Client: A single arginine sits on a strand at this site, three positions past a loop glutamate. The target is an SH3 domain-containing protein from Ideonella sp.: MRKPLTASVLFWVIATLQPAHAAEPDTLTAYEAQLRAGPSADYPAVSLVPAGAKIAVQGCLGDFTWCDIVAEAGRGWLEADNITRSRDGAVVTVRRFGASMGIGTVEFDLLSYWEQHYSDQPWYEERARWARLPWVNRQHWPQFPGQPPIHPQPPPPPPPPKQPAQPLMPKPPRP

My starting binder is a nanobody, numbered sequentially along its chain: QVQLQESGGGLVQAGGSLRLSCAASGNTDRILRMGWYRQAPGKEREFVAAITSSGRTNYADSVKGRFTISRDNAKNTVYLQMNSLKPEDTAVYYCASNFKQYWGQGTQVTVSS

The predicted pose of the binder on its target:
Amino acid sequence: MRKPLTASVLFWVIATLQPAHAAEPDTLTAYEAQLRAGPSADYPAVSLVPAGAKIAVQGCLGDFTWCDIVAEAGRGWLEADNITRSRDGAVVTVRRFGASMGIGTVEFDLLSYWEQHYSDQPWYEERARWARLPWVNRQHWPQFPGQPPIHPQPPPPPPPPKQPAQPLMPKPPRP
Amino acid sequence: QVQLQESGGGLVQAGGSLRLSCAASGNTDRILRMGWYRQAPGKEREFVAAITSSGRTNYADSVKGRFTISRDNAKNTVYLQMNSLKPEDTAVYYCASNFKQYWGQGTQVTVSS
């Protein structure tokens, strides 16, 4: 008696429930880091993001060095080598594989990005000063003759949380 | 693409209560935070409340103790329970996800004295 071969019914139910959502692997941070208000460690710190945090990538710089991301802790920029996915059982980084993952590229414009996401931050009032820094948008700011490129120091970031788990070793590489 | 749909707005007397809902659809796996903003006529849109996917909540000072945000992750729905409503709470209330990345169409809340 082959009455339990309503497996076609079970197959049919499974197929109708989830046809549009291929399971995508989670995008995770590899190590604890500050979200930055732009694509460099010199921008203001926004929030601390723990290692292994789930994030959503919005886009990366054309050289895939930094990416705009959403985390529970905030919206901001992380180094792309901190951004990982699982592929066929291996952990890979957006720094190396972001284009093959279909991650689009974006340009950073401080004034529009800060207006959209950071109008409630205390440093938002300084946005005009930040936007005039030569290193923030070198292609759009004239350099004076004979002057080297300027990298003014932003305010120092807050100290890291008490006691990083590792002694003075570099952040662990991802496999 | 994420679509947000608000419901539950209306007219209520001062001191009354309303519960707003915001249902999310589309690529909801990428939603890590949902929240409410409001805009009264002639004023800028302001933050009201937000909840993360892990359940942490955040409130504007003007609504603390009166409003409660909650989330049903299975339904991808966020609720705003508004108690002790005041006429100054009158506004269009907008649902937003992921720090203003996606917006709903808004729902009117009117508090009469």
């Amino acid at each position: 008696m082959r009455k339990p071969l309503t497996a076609s019914v079970l197959f049919w139910v499974i197929a109708t429930l989830q046809p549009a959502h291929a399971a995508e692997p989670d995008t995770l941070t590899a190590y604890e880091a500050q979200l930055r208000a732009g694509p460099s460690a010199d921008y203001p710190a926004v929030s601390l993001v723990p290692a292994g945090a789930k994030i959503a990538v919005q886009g990366c710089l054309g050289d895939f060095t930094w990416c705009d991301i959403v985390a529970e802790a905030g919206r901001g920029w992380l180094e792309a080598d901190n951004i990982t996915r699982s592929r066929d059982g291996a952990v890979v980084t957006v720094r190396r594989f972001g284009a093959s993952m279909g991650i689009g590229t974006v340009e950073f414009d401080l004034l529009s990005y800060w207006e959209q996401h950071y109008s409630d931050q205390p440093w938002y009032e300084e946005r005009a000063r930040w936007a005039r820094l030569p290193w923030v948008n070198r292609q759009h700011w004239p350099q004076f003759p004979g002057q080297p490129p300027i990298h003014p120091q932003p305010p120092p970031p807050p100290p890291p949380p008490k006691q990083p788990a590792q002694p003075l070793m570099p952040k662990p590489p991802r496999p | 693409q994420v679509q947000l749909q608000e419901s539950g707005g209306g007219l209520v007397q001062a001191g009354g209560s309303l519960r707003l809902s915001c249902a999310a659809s589309g690529n909801t796996d990428r939603i890590l935070r949902m929240g409410w903003y409001r805009q009264a006529p002639g004023k800028e849109r302001e933050f009201v409340a937000a909840i993360t996917s892990s359940g942490r909540t955040n409130y504007a000072d003007s609504v603390k103790g009166r409003f409660t945000i909650s989330r049903d992750n299975a339904k991808n729905t966020v609720y705003l329970q508004m108690n002790s409503l005041k006429p100054e709470d009158t506004a269009v209330y907008y649902c937003a996800s992921n720090f203003k990345q996606y917006w709903g169409q808004g729902t009117q809340v009117t508090v009469s004295s």

Consultant: Every structure we discuss is computed, and each mutation's effect is inferred from the modelled interface rather than measured. Each variant is compared with the parent sequence, meaning the best design so far. The starting nanobody has no reliable placement, so its residues have no known partners.

Client: Should F99L, in the binder's CDR3, be avoided?

Consultant: Yes, predicted binding drops. The smaller side chain leaves the nanobody unplaced, with no contacts to explain why.

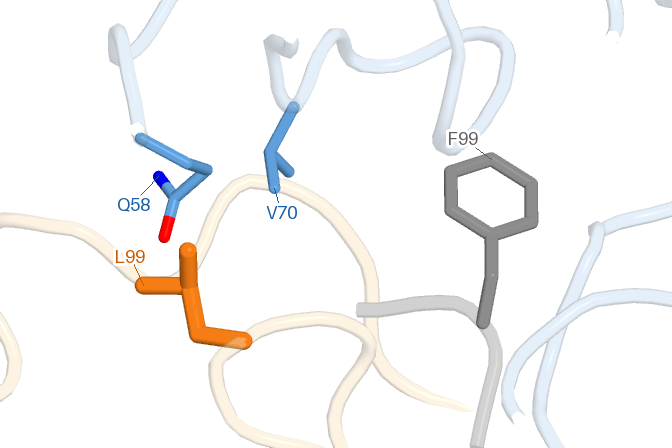
F99L near target Gln58 and Val70, with the old binder overlaid on the new pose; old side chains are gray, new ones orange and target residues blue. These views use one predicted model apiece and draw its polar contacts as dashes; only those that persist from model to model count as bonds in the text.

Client: Explain what K100S, next door, does to binding.

Consultant: It impairs modelled binding. A positive charge goes, and the position stays uncertain.

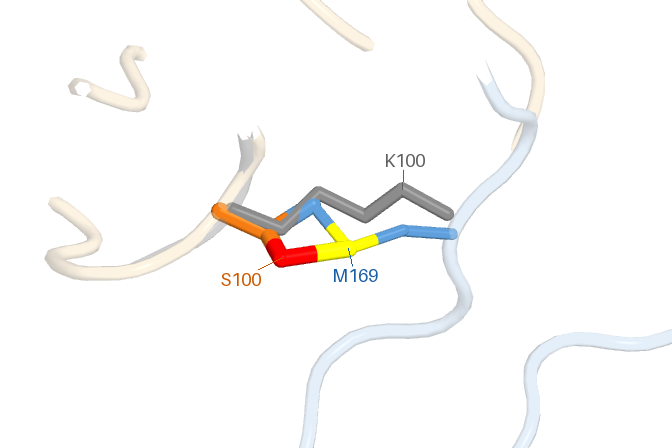
K100S near target Met169, with the old binder overlaid on the new pose.

Client: Is S53E/F99Y, spanning CDR2 and CDR3, expected to increase affinity?

Consultant: No; a decrease is expected. No dependable interface appears, and neither mutation can be singled out.

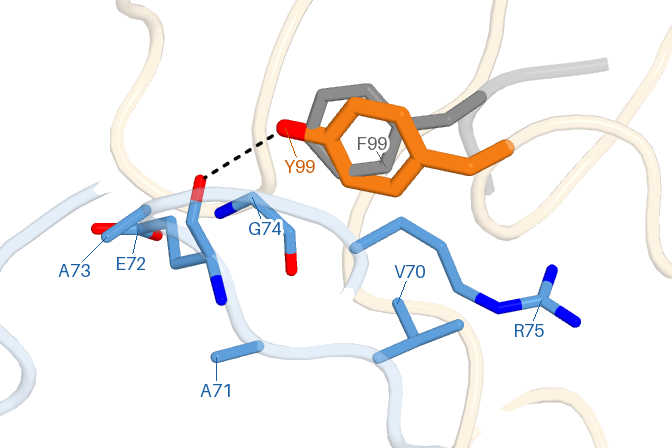
F99Y beside target Val70 through Arg75.

Client: Should S53V be avoided?

Consultant: Not necessarily; it's predicted to be about neutral. Val53 rests against target Glu72, but that brings no clear gain, so Ser53 stays.

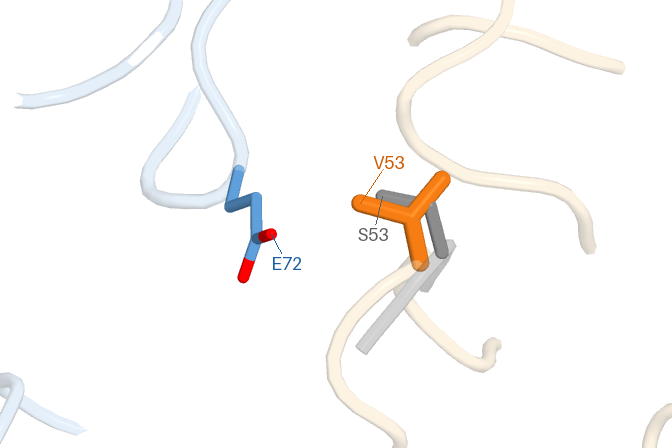
S53V beside target Glu72.

Client: What does T52Y, also in CDR2, do?

Consultant: It weakens predicted binding. The model still cannot place the nanobody, so the cause is unclear.

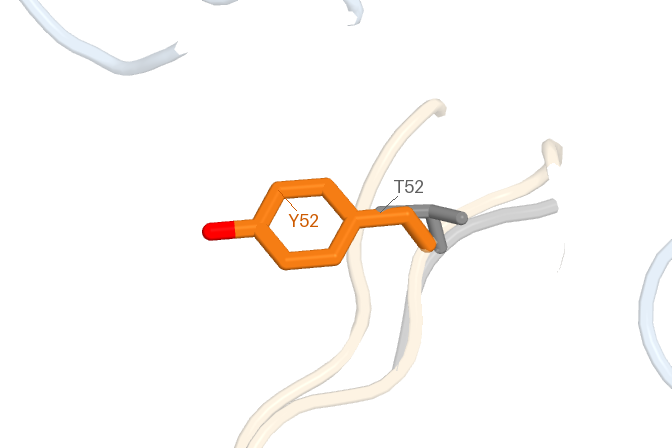
T52Y, with the old binder overlaid on the new pose and no target residue close enough to draw.

Client: Is S54K, in the same loop, expected to raise affinity?

Consultant: No; it is expected to fall. The added positive charge yields no settled complex.

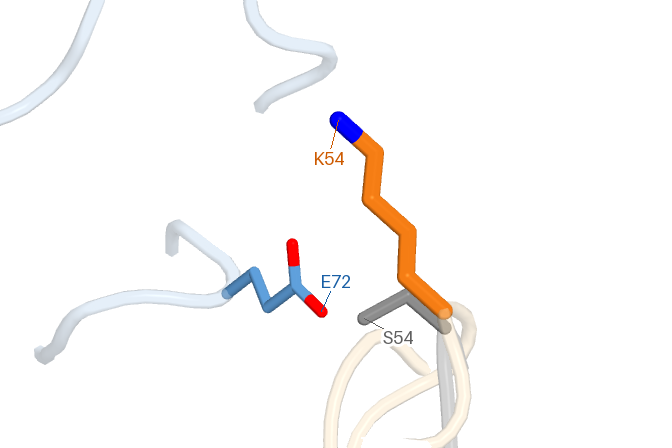
S54K beside target Glu72.

Client: Should the CDR3 pair F99Y/Q101D be avoided?

Consultant: No, it boosts predicted binding and becomes the parent sequence. The nanobody now has a defined position. Its Tyr99 lies against target Val70, Gly74 and Arg75 and hydrogen bonds to the backbone of Glu72 and Gly74, while its own backbone bonds to His117. Binder Asp101 forms a salt bridge with Arg75. Ring packing and charge pairing plausibly cooperate, though this variant cannot divide the credit.

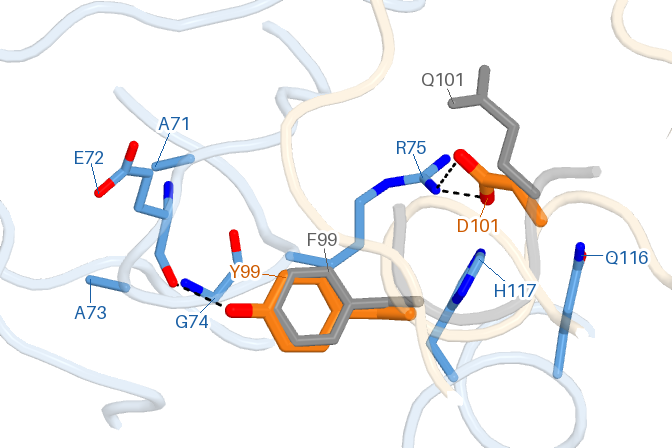
F99Y/Q101D with target Ala71 through Arg75, Gln116 and His117.

Client: Explain what D101Q does, given that Asp101 pairs with target Arg75.

Consultant: It sharply impairs modelled binding, and the defined placement disappears. Tyr99 alone is therefore not enough. Glutamine can hydrogen bond, but probably cannot replace a negative charge facing arginine.

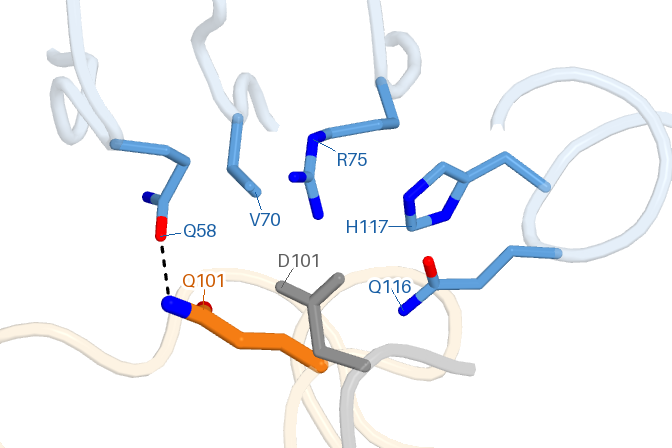
D101Q with target Gln58, Val70, Arg75, Gln116 and His117.

Client: Binder Ser53 and Ser54 both hydrogen bond to target Glu72. Is S53R/S54N expected to increase affinity?

Consultant: No; a large decrease is expected, with no trustworthy arrangement left. Arginine might seem a natural partner for glutamate, but larger side chains may not fit this turn. Either mutation could be responsible.

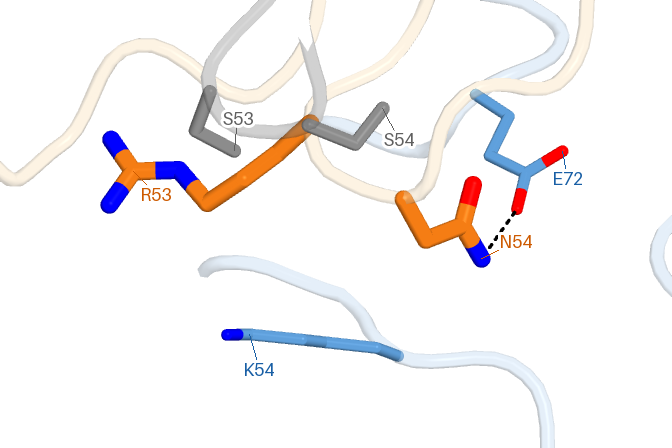
S53R/S54N with target Lys54 and Glu72.

Client: Tyr99 lies along target Val70, Gly74 and Arg75 and bonds to the backbone there. Should Y99A be avoided?

Consultant: Yes, predicted binding drops steeply, and the complex loses definition despite keeping Asp101. Alanine removes both ring and hydroxyl. The ring probably covers surface that the target's glycine leaves open, while the hydroxyl secures it to the backbone.

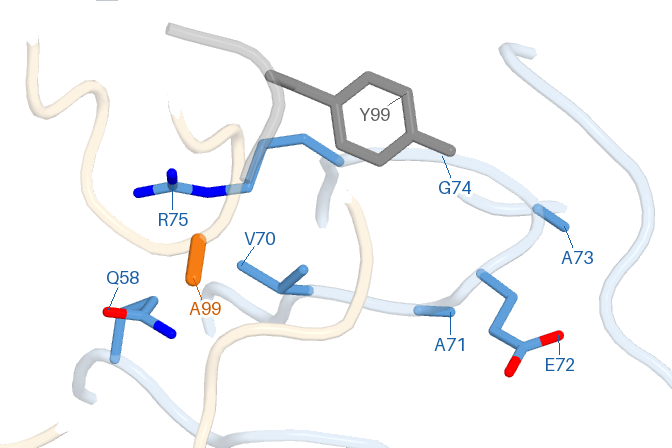
Y99A overlaid on the earlier design's pose, with target Gln58 and Val70 through Arg75.

Client: What does S54K do in this parent sequence, where Ser54 bonds to target Glu72 through side chain and backbone?

Consultant: It greatly impairs modelled binding and leaves the placement uncertain. Lysine fares poorly here in both backgrounds, which suggests that a short hydrogen-bonding side chain suits this spot better than a long, positive one.

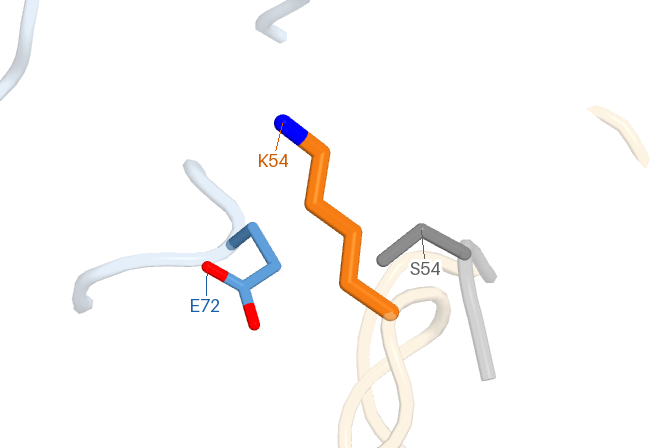
S54K next to target Glu72.

Client: In CDR1, Arg30 hydrogen bonds to the backbone of target Val57. Is R30L expected to increase affinity?

Consultant: No; a large loss is expected, and the nanobody no longer settles. Leucine's branched, purely hydrophobic side chain may be a poor match for this partly polar surface.

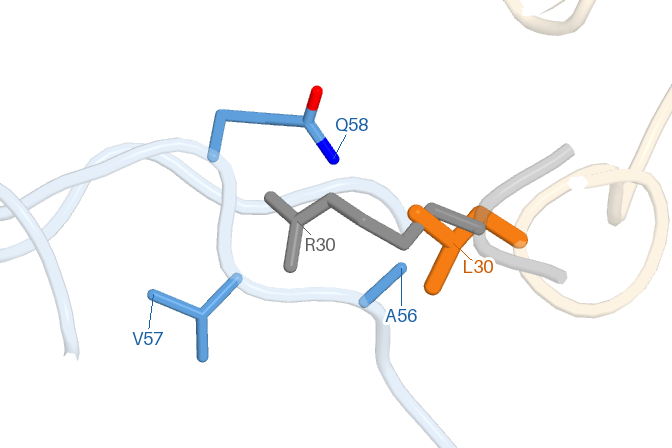
R30L with target Ala56, Val57 and Gln58.

Client: Should R30H, replacing that same arginine, be avoided?

Consultant: No, it boosts predicted binding greatly and joins the parent sequence. His30 sits against target Ala56 without the Val57 bond, so losing that bond cannot alone explain leucine's result. A flat, polar ring may simply fit better. Binder framework residues also gain contacts with the target's tail: Tyr37 touches Pro172, and Glu44 forms a salt bridge with Arg174. These could contribute too.

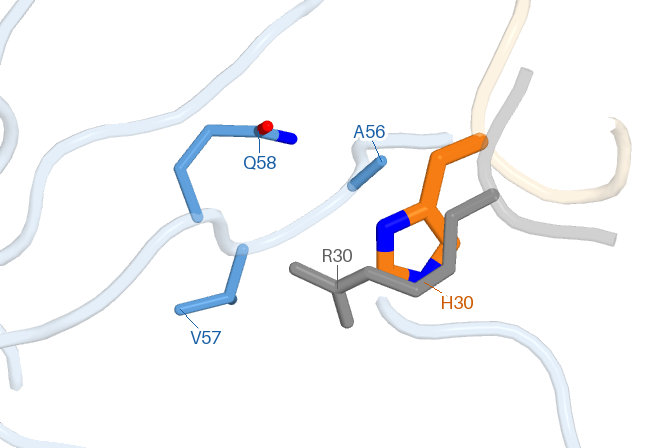
R30H with target Ala56, Val57 and Gln58.

Client: Asp101 now pairs with target Arg75 and bonds through its backbone to Gln116. Explain what D101E does.

Consultant: It severely impairs modelled binding, leaving no convincing complex. Glutamate keeps the charge but adds a carbon. Taken with the glutamine result, this suggests that the position needs aspartate's short reach, and that charge alone is insufficient.

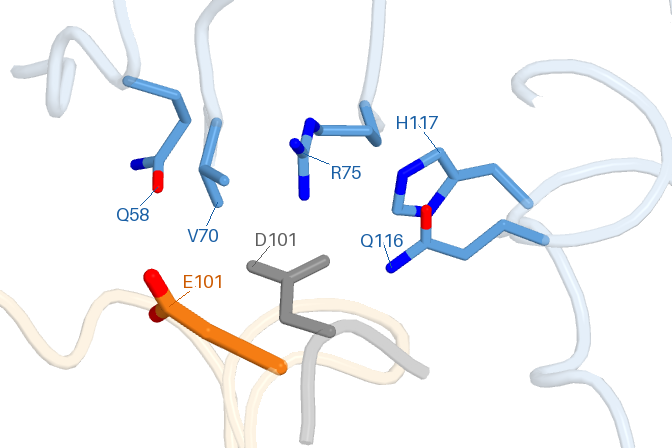
D101E with target Gln58, Val70, Arg75, Gln116 and His117.

Client: Is H30L/D101E expected to raise affinity? It replaces the binder's partners for target Ala56 and Arg75.

Consultant: No; a large decrease is expected, and the placement is again unreliable. Leu30 and Glu101 each fare badly in separate variants, and combining them rescues nothing.

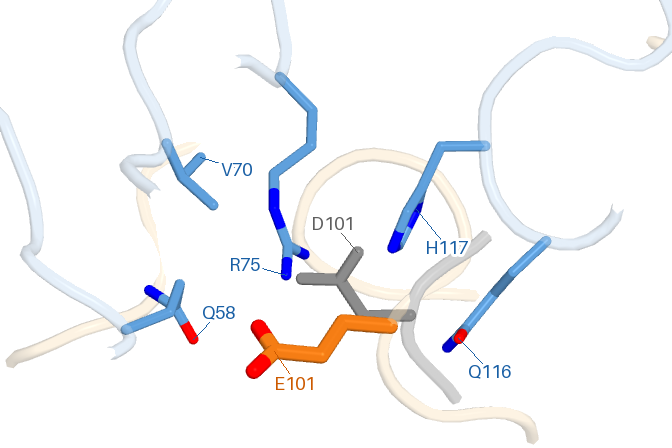
D101E in the double variant, with target Gln58, Val70, Arg75, Gln116 and His117.

Client: Leu32, in CDR1, nestles against target Lys54, Ile55, Val70 and Ala71. Should L32F be avoided?

Consultant: No, it improves predicted binding and is carried forward. Phe32 keeps those neighbours and adds target Ala56 and Glu72, so the broader ring probably fills this largely hydrophobic patch more fully. The nanobody shifts and loses its framework contacts with Pro172 and Arg174, which suggests they are dispensable.

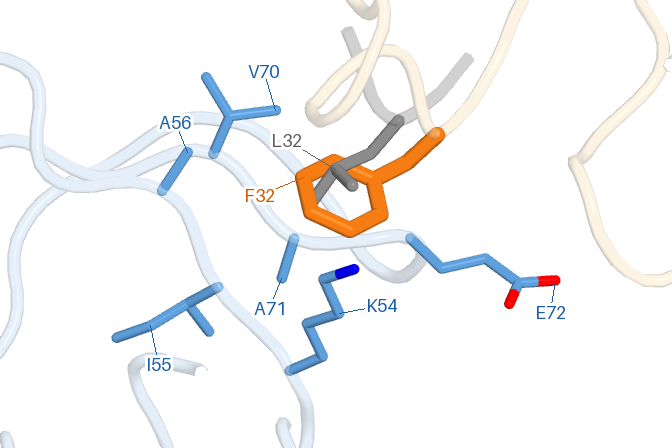
L32F with target Lys54, Ile55, Ala56, Val70, Ala71 and Glu72.

Client: Binder Asp29 only grazes target Lys54. What does D29A do?

Consultant: It leaves predicted binding about unchanged. Ala29 has no persistent partner, consistent with a peripheral position, and the parent sequence keeps Asp29.

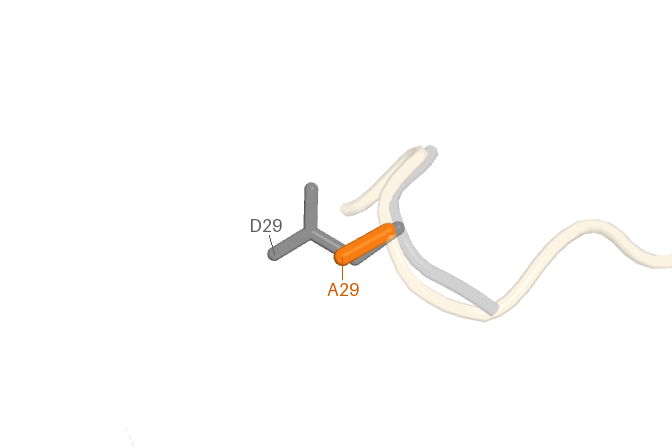
D29A, with no target residue close enough to draw.

Client: Which design comes out best overall?

Consultant: The one carrying R30H/L32F/F99Y/Q101D: QVQLQESGGGLVQAGGSLRLSCAASGNTDHIFRMGWYRQAPGKEREFVAAITSSGRTNYADSVKGRFTISRDNAKNTVYLQMNSLKPEDTAVYYCASNYKDYWGQGTQVTVSS

Its interface is confidently modelled, and its predicted binding is far better than that of the starting nanobody.

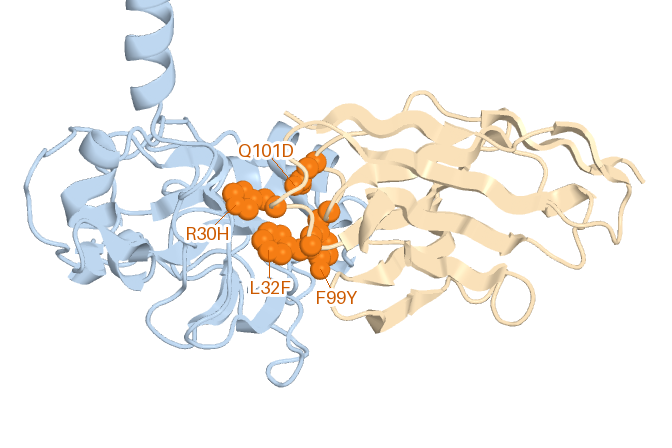
The whole final complex, with the target pale blue, the binder pale orange and side chains that differ from the start as orange spheres.

Client: What does this target want from a binder?

Consultant: The predictions favor an interface built around the target's stretch from Val70 to Arg75. In CDR3, they favor tyrosine at 99, lying along that stretch and bonding to its backbone, together with aspartate at 101, pairing with Arg75. Binder Asn98 also touches Val70, and Lys100 reaches Gln116, His117 and Ser119, although neither is varied in the settled complex.

In CDR1, they favor rings: histidine at 30 against target Ala56, and phenylalanine at 32 across Lys54 to Ala56 and Val70 to Glu72. In CDR2, they favor keeping the small hydroxyl side chains of Thr52 and Ser54, which hydrogen bond to Glu72. Position 29 appears tolerant.

They disfavor leucine at 30, tyrosine at 52, lysine at 54, leucine or alanine at 99, serine at 100, and glutamine or glutamate at 101. Near the target's Glu72 and Arg75, an opposite charge is not enough by itself; the side chain apparently needs a matching length too.